Engineer: The target is a DUF7352 domain-containing protein from Actinomycetes.

Target sequence: MTRAIHRYEVPVDDCWHAVDLTGEIVHVDSRSMHTVEIWAIHGPGEPTRRGFRVYGTGHPIPDDAIHVGTAIPPGGQLVWHLLELPETT

Starting binder: SRERRRQLDIIDEYADYIMRRRREEEEIEMLVPIVARDEEEARRYARLLERNIGEVRRILNRLARKYGFRVVEVEVEPRYIHVRLRKLR

In silico complex, binder last:
């Protein structure tokens, strides 16, 4: 069946955010200082709820977080790291 | 100095965005980035911001009032400023 690459956003706000994905993340980037973007293969099948949070260089991260990608927004002065982690309360 | 002004502008822009985005929350904990090329520069900027903590607090208090928060904690770390806010009643 037909597959396509879709774009998703994760706000840079020191919060965890859910994204429903069906396929592999293929790229992480940022075109503004307030948003990290995910590109992932979108295809048939049931989406999985996955969760992400953006961290800056040197910021503390949870032990169970897994690095997904790093982006440098316009201006080149900030570096945002996108990590995947389970939802916690 | 130009460096001080730049760091204060970053604090203003980032904190304003976070408070606006999260204005309905009872508490906000945010990590305002200290923008630096490396660890040595980050420590220098952290010391600069500590020497000018009055200006940092002035910006944060102005924004907090704008969005209905009070500043509970401001702590300068090597790569970020840890800020805690609570909603006014």
């Amino acid at each position: 069946m037909t597959r396509a690459i879709h774009r998703y956003e994760v706000p840079v706000d020191d919060c965890w955010h859910a994204v429903d994905l069906t396929g592999e993340i293929v790229h992480v980037d940022s075109r503004s200082m307030h948003t990290v973007e995910i590109w992932a293969i979108h295809g048939p099948g049931e989406p999985t709820r996955r969760g992400f949070r953006v961290y800056g260089t040197g910021h503390p991260i949870p032990d169970d977080a897994i690095h997904v990608g790093t982006a440098i927004p316009p201006g080149g002065q900030l570096v945002w790291h996108l990590l995947e982690l389970p939802e916690t309360t | 100095s130009r460096e001080r002004r730049r760091q204060l502008d970053i604090i203003d822009e980032y904190a304003d965005y976070i408070m606006r985005r999260r204005r309905e929350e009872e508490e906000i904990e945010m990590l305002v980035p200290i923008v630096a090329r490396d660890e040595e520069e980050a420590r220098r900027y952290a010391r600069l911001l500590e020497r000018n903590i009055g200006e940092v607090r002035r910006i944060l208090n102005r924004l907090a009032r704008k969005y209905g928060f009070r500043v509970v904690e401001v702590e300068v770390e090597p790569r970020y400023i840890h800020v805690r806010l609570r909603k006014l009643r």

Analyst: All structures and outcomes here are computed predictions, not measurements, and real binding may differ.

Engineer: What does R6K+R22V do to the starting binder?

Analyst: Predicted binding is much weaker, so the start remains the running best. Binder R6 only grazes target Q77, while R22, also in helix 1, hydrogen-bonds to the backbone of target D13 and rests against C15. The variant has no reliable placement. Valine's side chain cannot make that bond, which may matter, but this step does not separate the replacements.

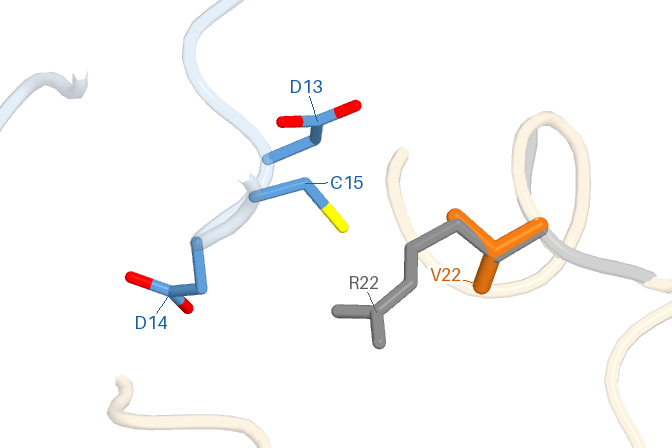
R22V is overlaid on the earlier pose near target D13, D14 and C15, with the old side chain gray, the new one orange and target residues blue. Each close-up shows one of several predicted models, with close polar atoms joined by dashes; the description keeps to bonds found in a majority of the models.

Engineer: How about E13F+E25S?

Analyst: It comes out behind in the prediction and is dropped. In helix 1, F13 lies against target M33 and H34, which the glutamate only brushed. In a binder loop, S25 gives up a faint contact with target C15. These contacts do not clearly explain the decline.

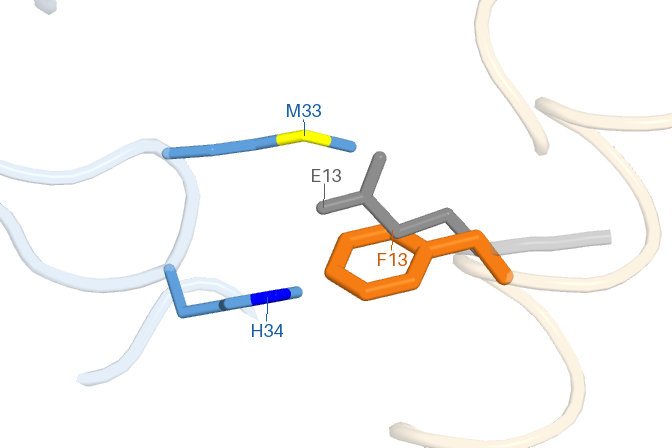
E13F is shown beside target M33 and H34.

Engineer: What happens with M30S?

Analyst: Predicted binding is stronger, and this becomes the running best. The methionine in strand 1 hardly meets target D14, whereas serine hydrogen-bonds to it. A small hydroxyl group probably suits this acidic neighbor better than a long, greasy side chain. Binder Y17 also gains a hydrogen bond to the backbone of target H34.

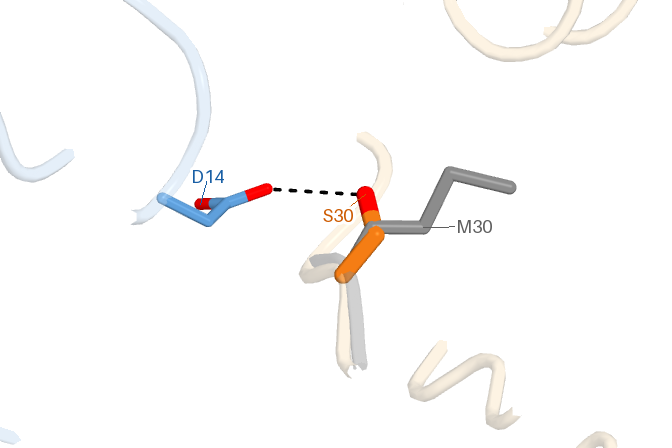
M30S is shown with target D14.

Engineer: With S30 in place, what does R22I+E25W give?

Analyst: It falls far behind in the prediction and is set aside. Binder R22 previously engaged target D13 and C15, with E25 skimming C15, and now no dependable bound arrangement emerges. Losing arginine's hydrogen bond is a plausible cause, though the bulky tryptophan could contribute.

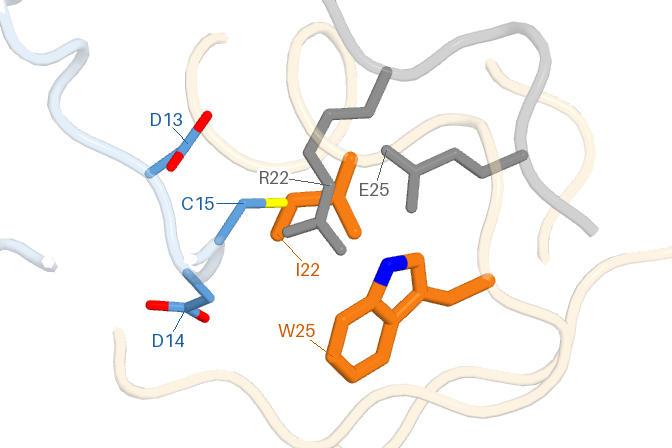
R22I+E25W is shown near target D13, D14 and C15.

Engineer: And R79G?

Analyst: Predicted binding is about the same, so the running best keeps R79. That loop arginine lies against target T57 and G58, while glycine only brushes T57 and H59. Elsewhere, binder E13 gains a hydrogen bond to target H34, and binder Y14 and Y17 meet target V12. Those gains may offset the lost packing.

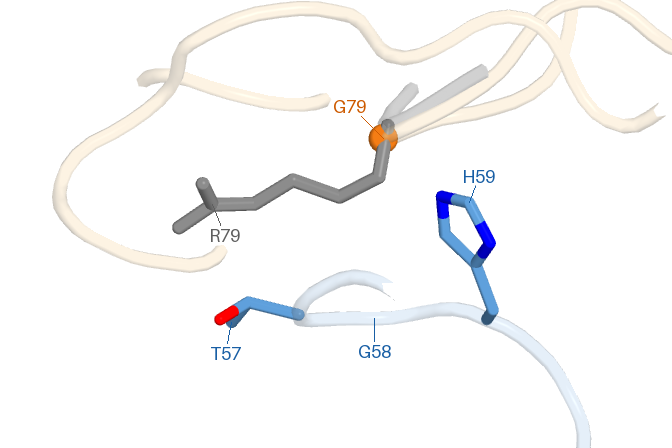
R79G is shown alongside target T57, G58 and H59.

Engineer: How does R21P fare?

Analyst: Predicted binding is far weaker, and R21 stays. This helix 1 arginine forms a salt bridge with target D13 and sits against P11 and D13. The proline variant cannot be placed with confidence. Proline removes the positive charge and tends to disrupt helices, and either effect could be responsible.

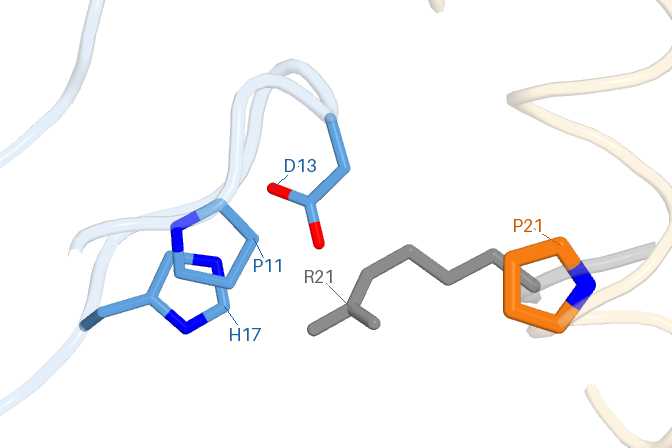
R21P is overlaid on the earlier pose beside target P11, D13 and H17.

Engineer: What about E40R?

Analyst: It comes out roughly level in the prediction and is not kept. Neither side chain at this helix 2 position makes lasting contact with the target, which is probably why reversing the charge matters so little.

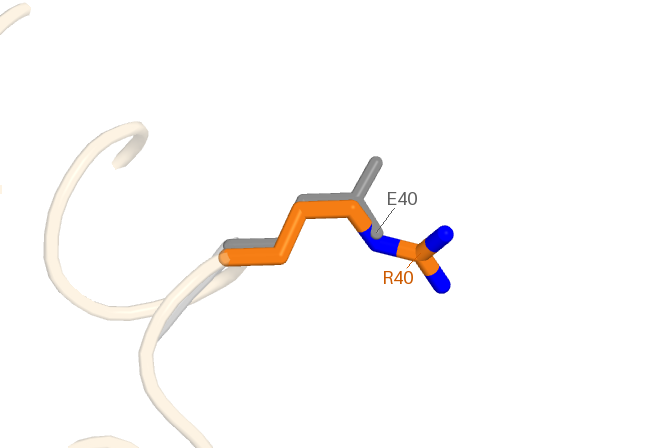
E40R is shown with no target residue close enough to draw.

Engineer: What follows from V35N?

Analyst: Predicted binding is essentially unchanged, and V35 stays. Both residues fit against target Q77 and L78 from a binder loop, suggesting room for a polar side chain of similar size. Binder Y14 picks up target V12 and binder L31 picks up target P60, while binder Y17 loses its hydrogen bond to target H34.

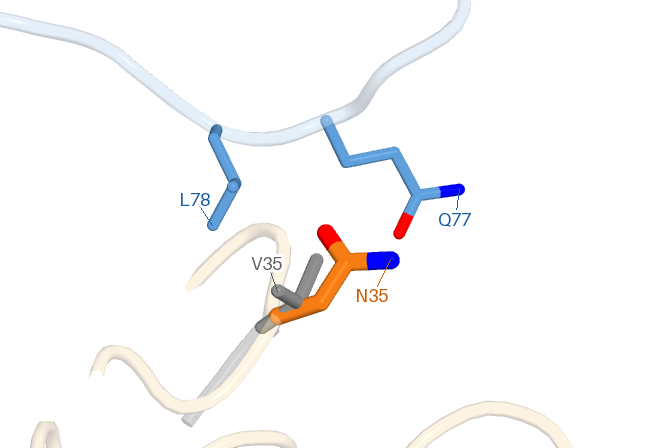
V35N is shown next to target Q77 and L78.

Engineer: Where does L31A land?

Analyst: Far behind in the prediction, so leucine is retained. In strand 1, L31 leans on target H59 and makes a backbone hydrogen bond to target D14. Alanine still meets H59, but the bond disappears, and a new contact between binder Y14 and target M33 does not make up the difference. Since alanine has the same backbone groups, leucine's bulk may be what holds the strand in position to bond.

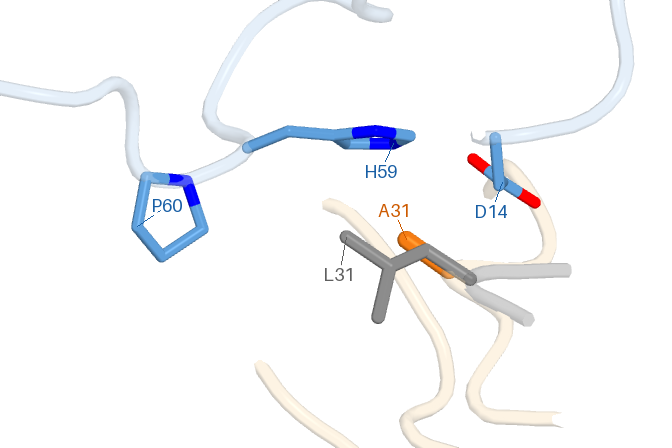
L31A is shown among target D14, H59 and P60.

Engineer: What does R22W do?

Analyst: It makes predicted binding much weaker and is discarded. Where arginine bonded to the backbone of target D13 and touched C15, tryptophan leaves no trustworthy pose. This step isolates binder position 22, and suggests that size cannot substitute for arginine's flexible reach and charged, hydrogen-bonding tip.

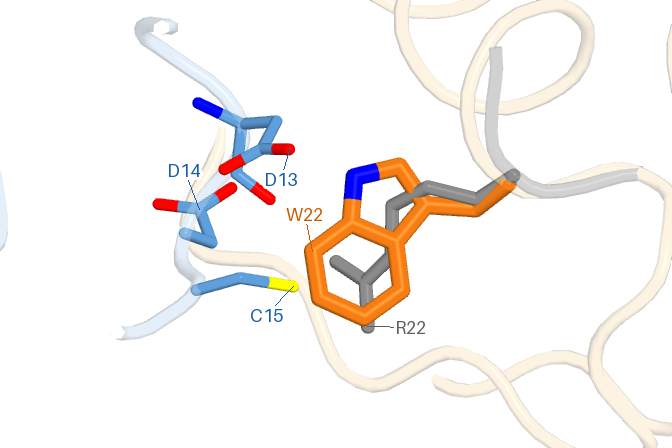
R22W is overlaid on the earlier pose near target D13, D14 and C15.

Engineer: How does P33W+R79H compare?

Analyst: The pair comes out behind the running best in the prediction. In strand 1, W33 keeps proline's contacts with target L78 and W80. Binder H79 still meets target T57 and G58 and adds a backbone hydrogen bond to H59. However, binder Y14 trades target W80 for H34, and binder Y17 loses its bond to H34. The larger ring at 33 may displace Y14, though neither replacement is tested alone.

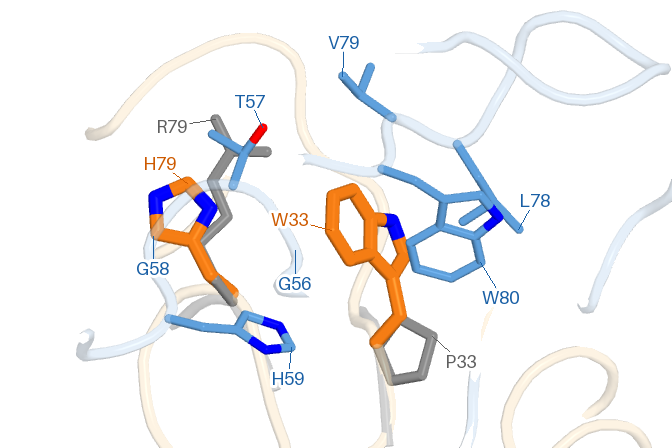
P33W+R79H is shown with target residues including T57, G58, H59, L78 and W80.

Engineer: And I18K+R22K?

Analyst: Predicted binding is far weaker, so neither carries forward. Binder I18 and R22 both contacted target D13 from helix 1, and the variant has no convincing placement. Lysine preserves the charge at 22 and adds one at 18, so positive charge alone seems insufficient for this acidic loop. The cause could be lost hydrophobic packing, lost arginine geometry or both.

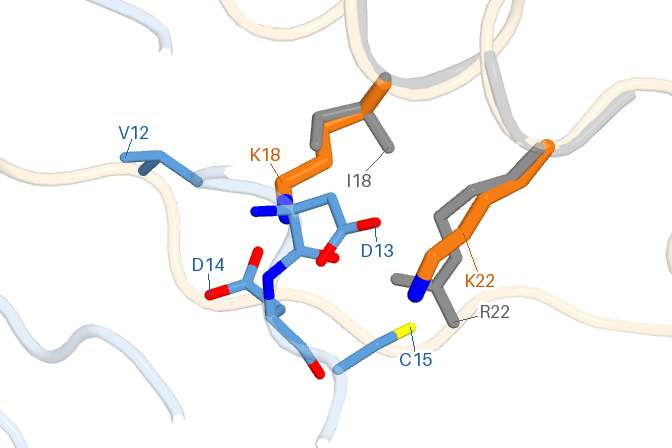
I18K+R22K is overlaid on the earlier pose beside target V12, D13, D14 and C15.

Engineer: What is the result of P33H+V35R?

Analyst: Predicted binding is weaker, and the running best stands. Binder H33 keeps target W80 but loses L78, while R35 retains valine's contacts with target Q77 and L78. Again binder Y14 shifts from target W80 to H34, and binder Y17 loses its bond to H34. The repeated pattern hints at crowding by larger rings at 33, without clearing R35.

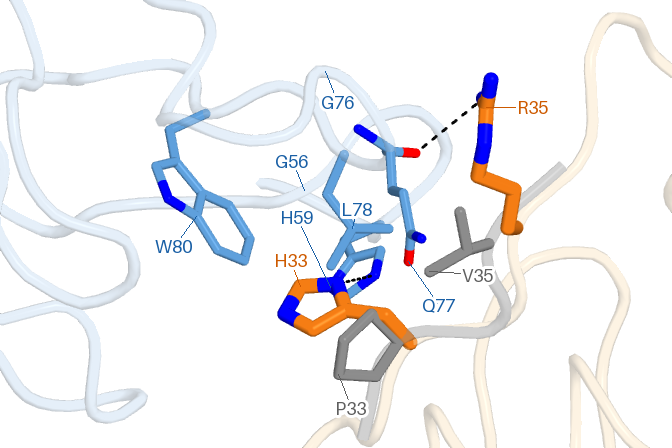
P33H+V35R is shown with target residues including Q77, L78 and W80.

Engineer: How does Y17S+P33F turn out?

Analyst: It ends up far behind in the prediction and is dropped. Binder Y17, in helix 1, lay against target H34 and bonded to its backbone, while binder P33 met target L78 and W80. The new pose is too uncertain to read. Another large ring at 33 fits the crowding idea, but the missing tyrosine may also count.

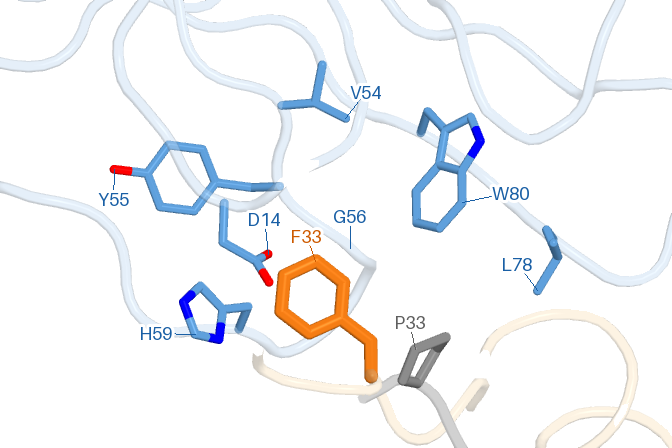
P33F is shown with target residues including D14, H59, L78 and W80.

Engineer: What about I18V+R79G?

Analyst: Predicted binding is much stronger, making this the running best. V18 keeps isoleucine's contact with target D13, and G79 exchanges packing against target T57 and G58 for a backbone hydrogen bond to H59. Binder R6 settles against target Q77 and binder Y14 against target V12 and D14, although binder Y17 loses its bond to target H34. R79G alone was level, so the gain seems to need I18V, by itself or with glycine. A smaller side chain and a more flexible loop may let the binder seat more closely.

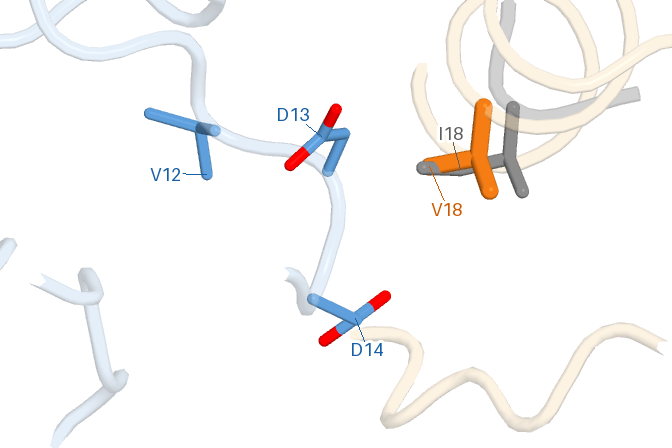
I18V is shown beside target V12, D13 and D14.

Engineer: On that background, what does Y17S+Y80F do?

Analyst: It comes out behind in the prediction, so both tyrosines stay. S17 still touches target H34 and adds a hydrogen bond to it, and F80, in strand 3, keeps the contacts with target H59 and P60. Binder E13 also gains packing and a hydrogen bond with H34, while binder Y14 loses its packing against target D14. The contacts do not readily explain the result.

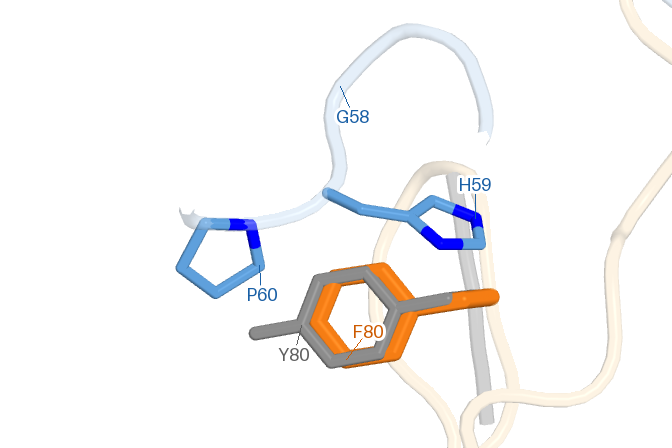
Y80F is shown near target G58, H59 and P60.

Engineer: Which design is best overall?

Analyst: The one carrying I18V+M30S+R79G, which comes out far ahead of the start in the prediction and has a confidently modelled interface.

Final binder: SRERRRQLDIIDEYADYVMRRRREEEEIESLVPIVARDEEEARRYARLLERNIGEVRRILNRLARKYGFRVVEVEVEPGYIHVRLRKLR

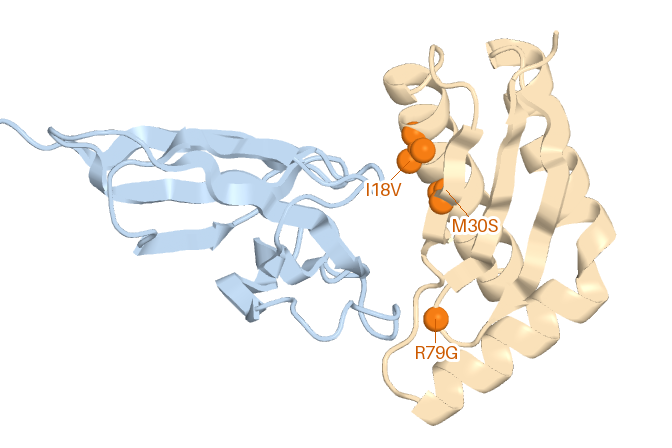
The final complex is shown with the target pale blue, the binder pale orange and the side chains that differ from the start as orange spheres.

Engineer: What does this target want from a binder?

Analyst: The predictions favor a close fit around the target's acidic D13 and D14. Target D13 takes a salt bridge from binder R21, a hydrogen bond to its backbone from R22, and packing from a compact hydrophobic residue at 18. Target D14 takes hydrogen bonds from binder Y14, a small polar serine at 30 and the backbone of L31, where leucine is strongly preferred to alanine.

Around that center, the favored binder sets P33 and Y14 against target W80, P33 and V35 against target L78, Y17 against target H34, and Y80 against target H59 and P60. Glycine at binder 79 is favored together with valine at 18. Position 35 tolerates asparagine, and position 40 a reversed charge.

The predictions argue against replacing binder R22, putting proline at 21 or trimming L31 to alanine. With less certainty, because the replacements come in pairs, they also discourage large rings at 33 and serine at 17.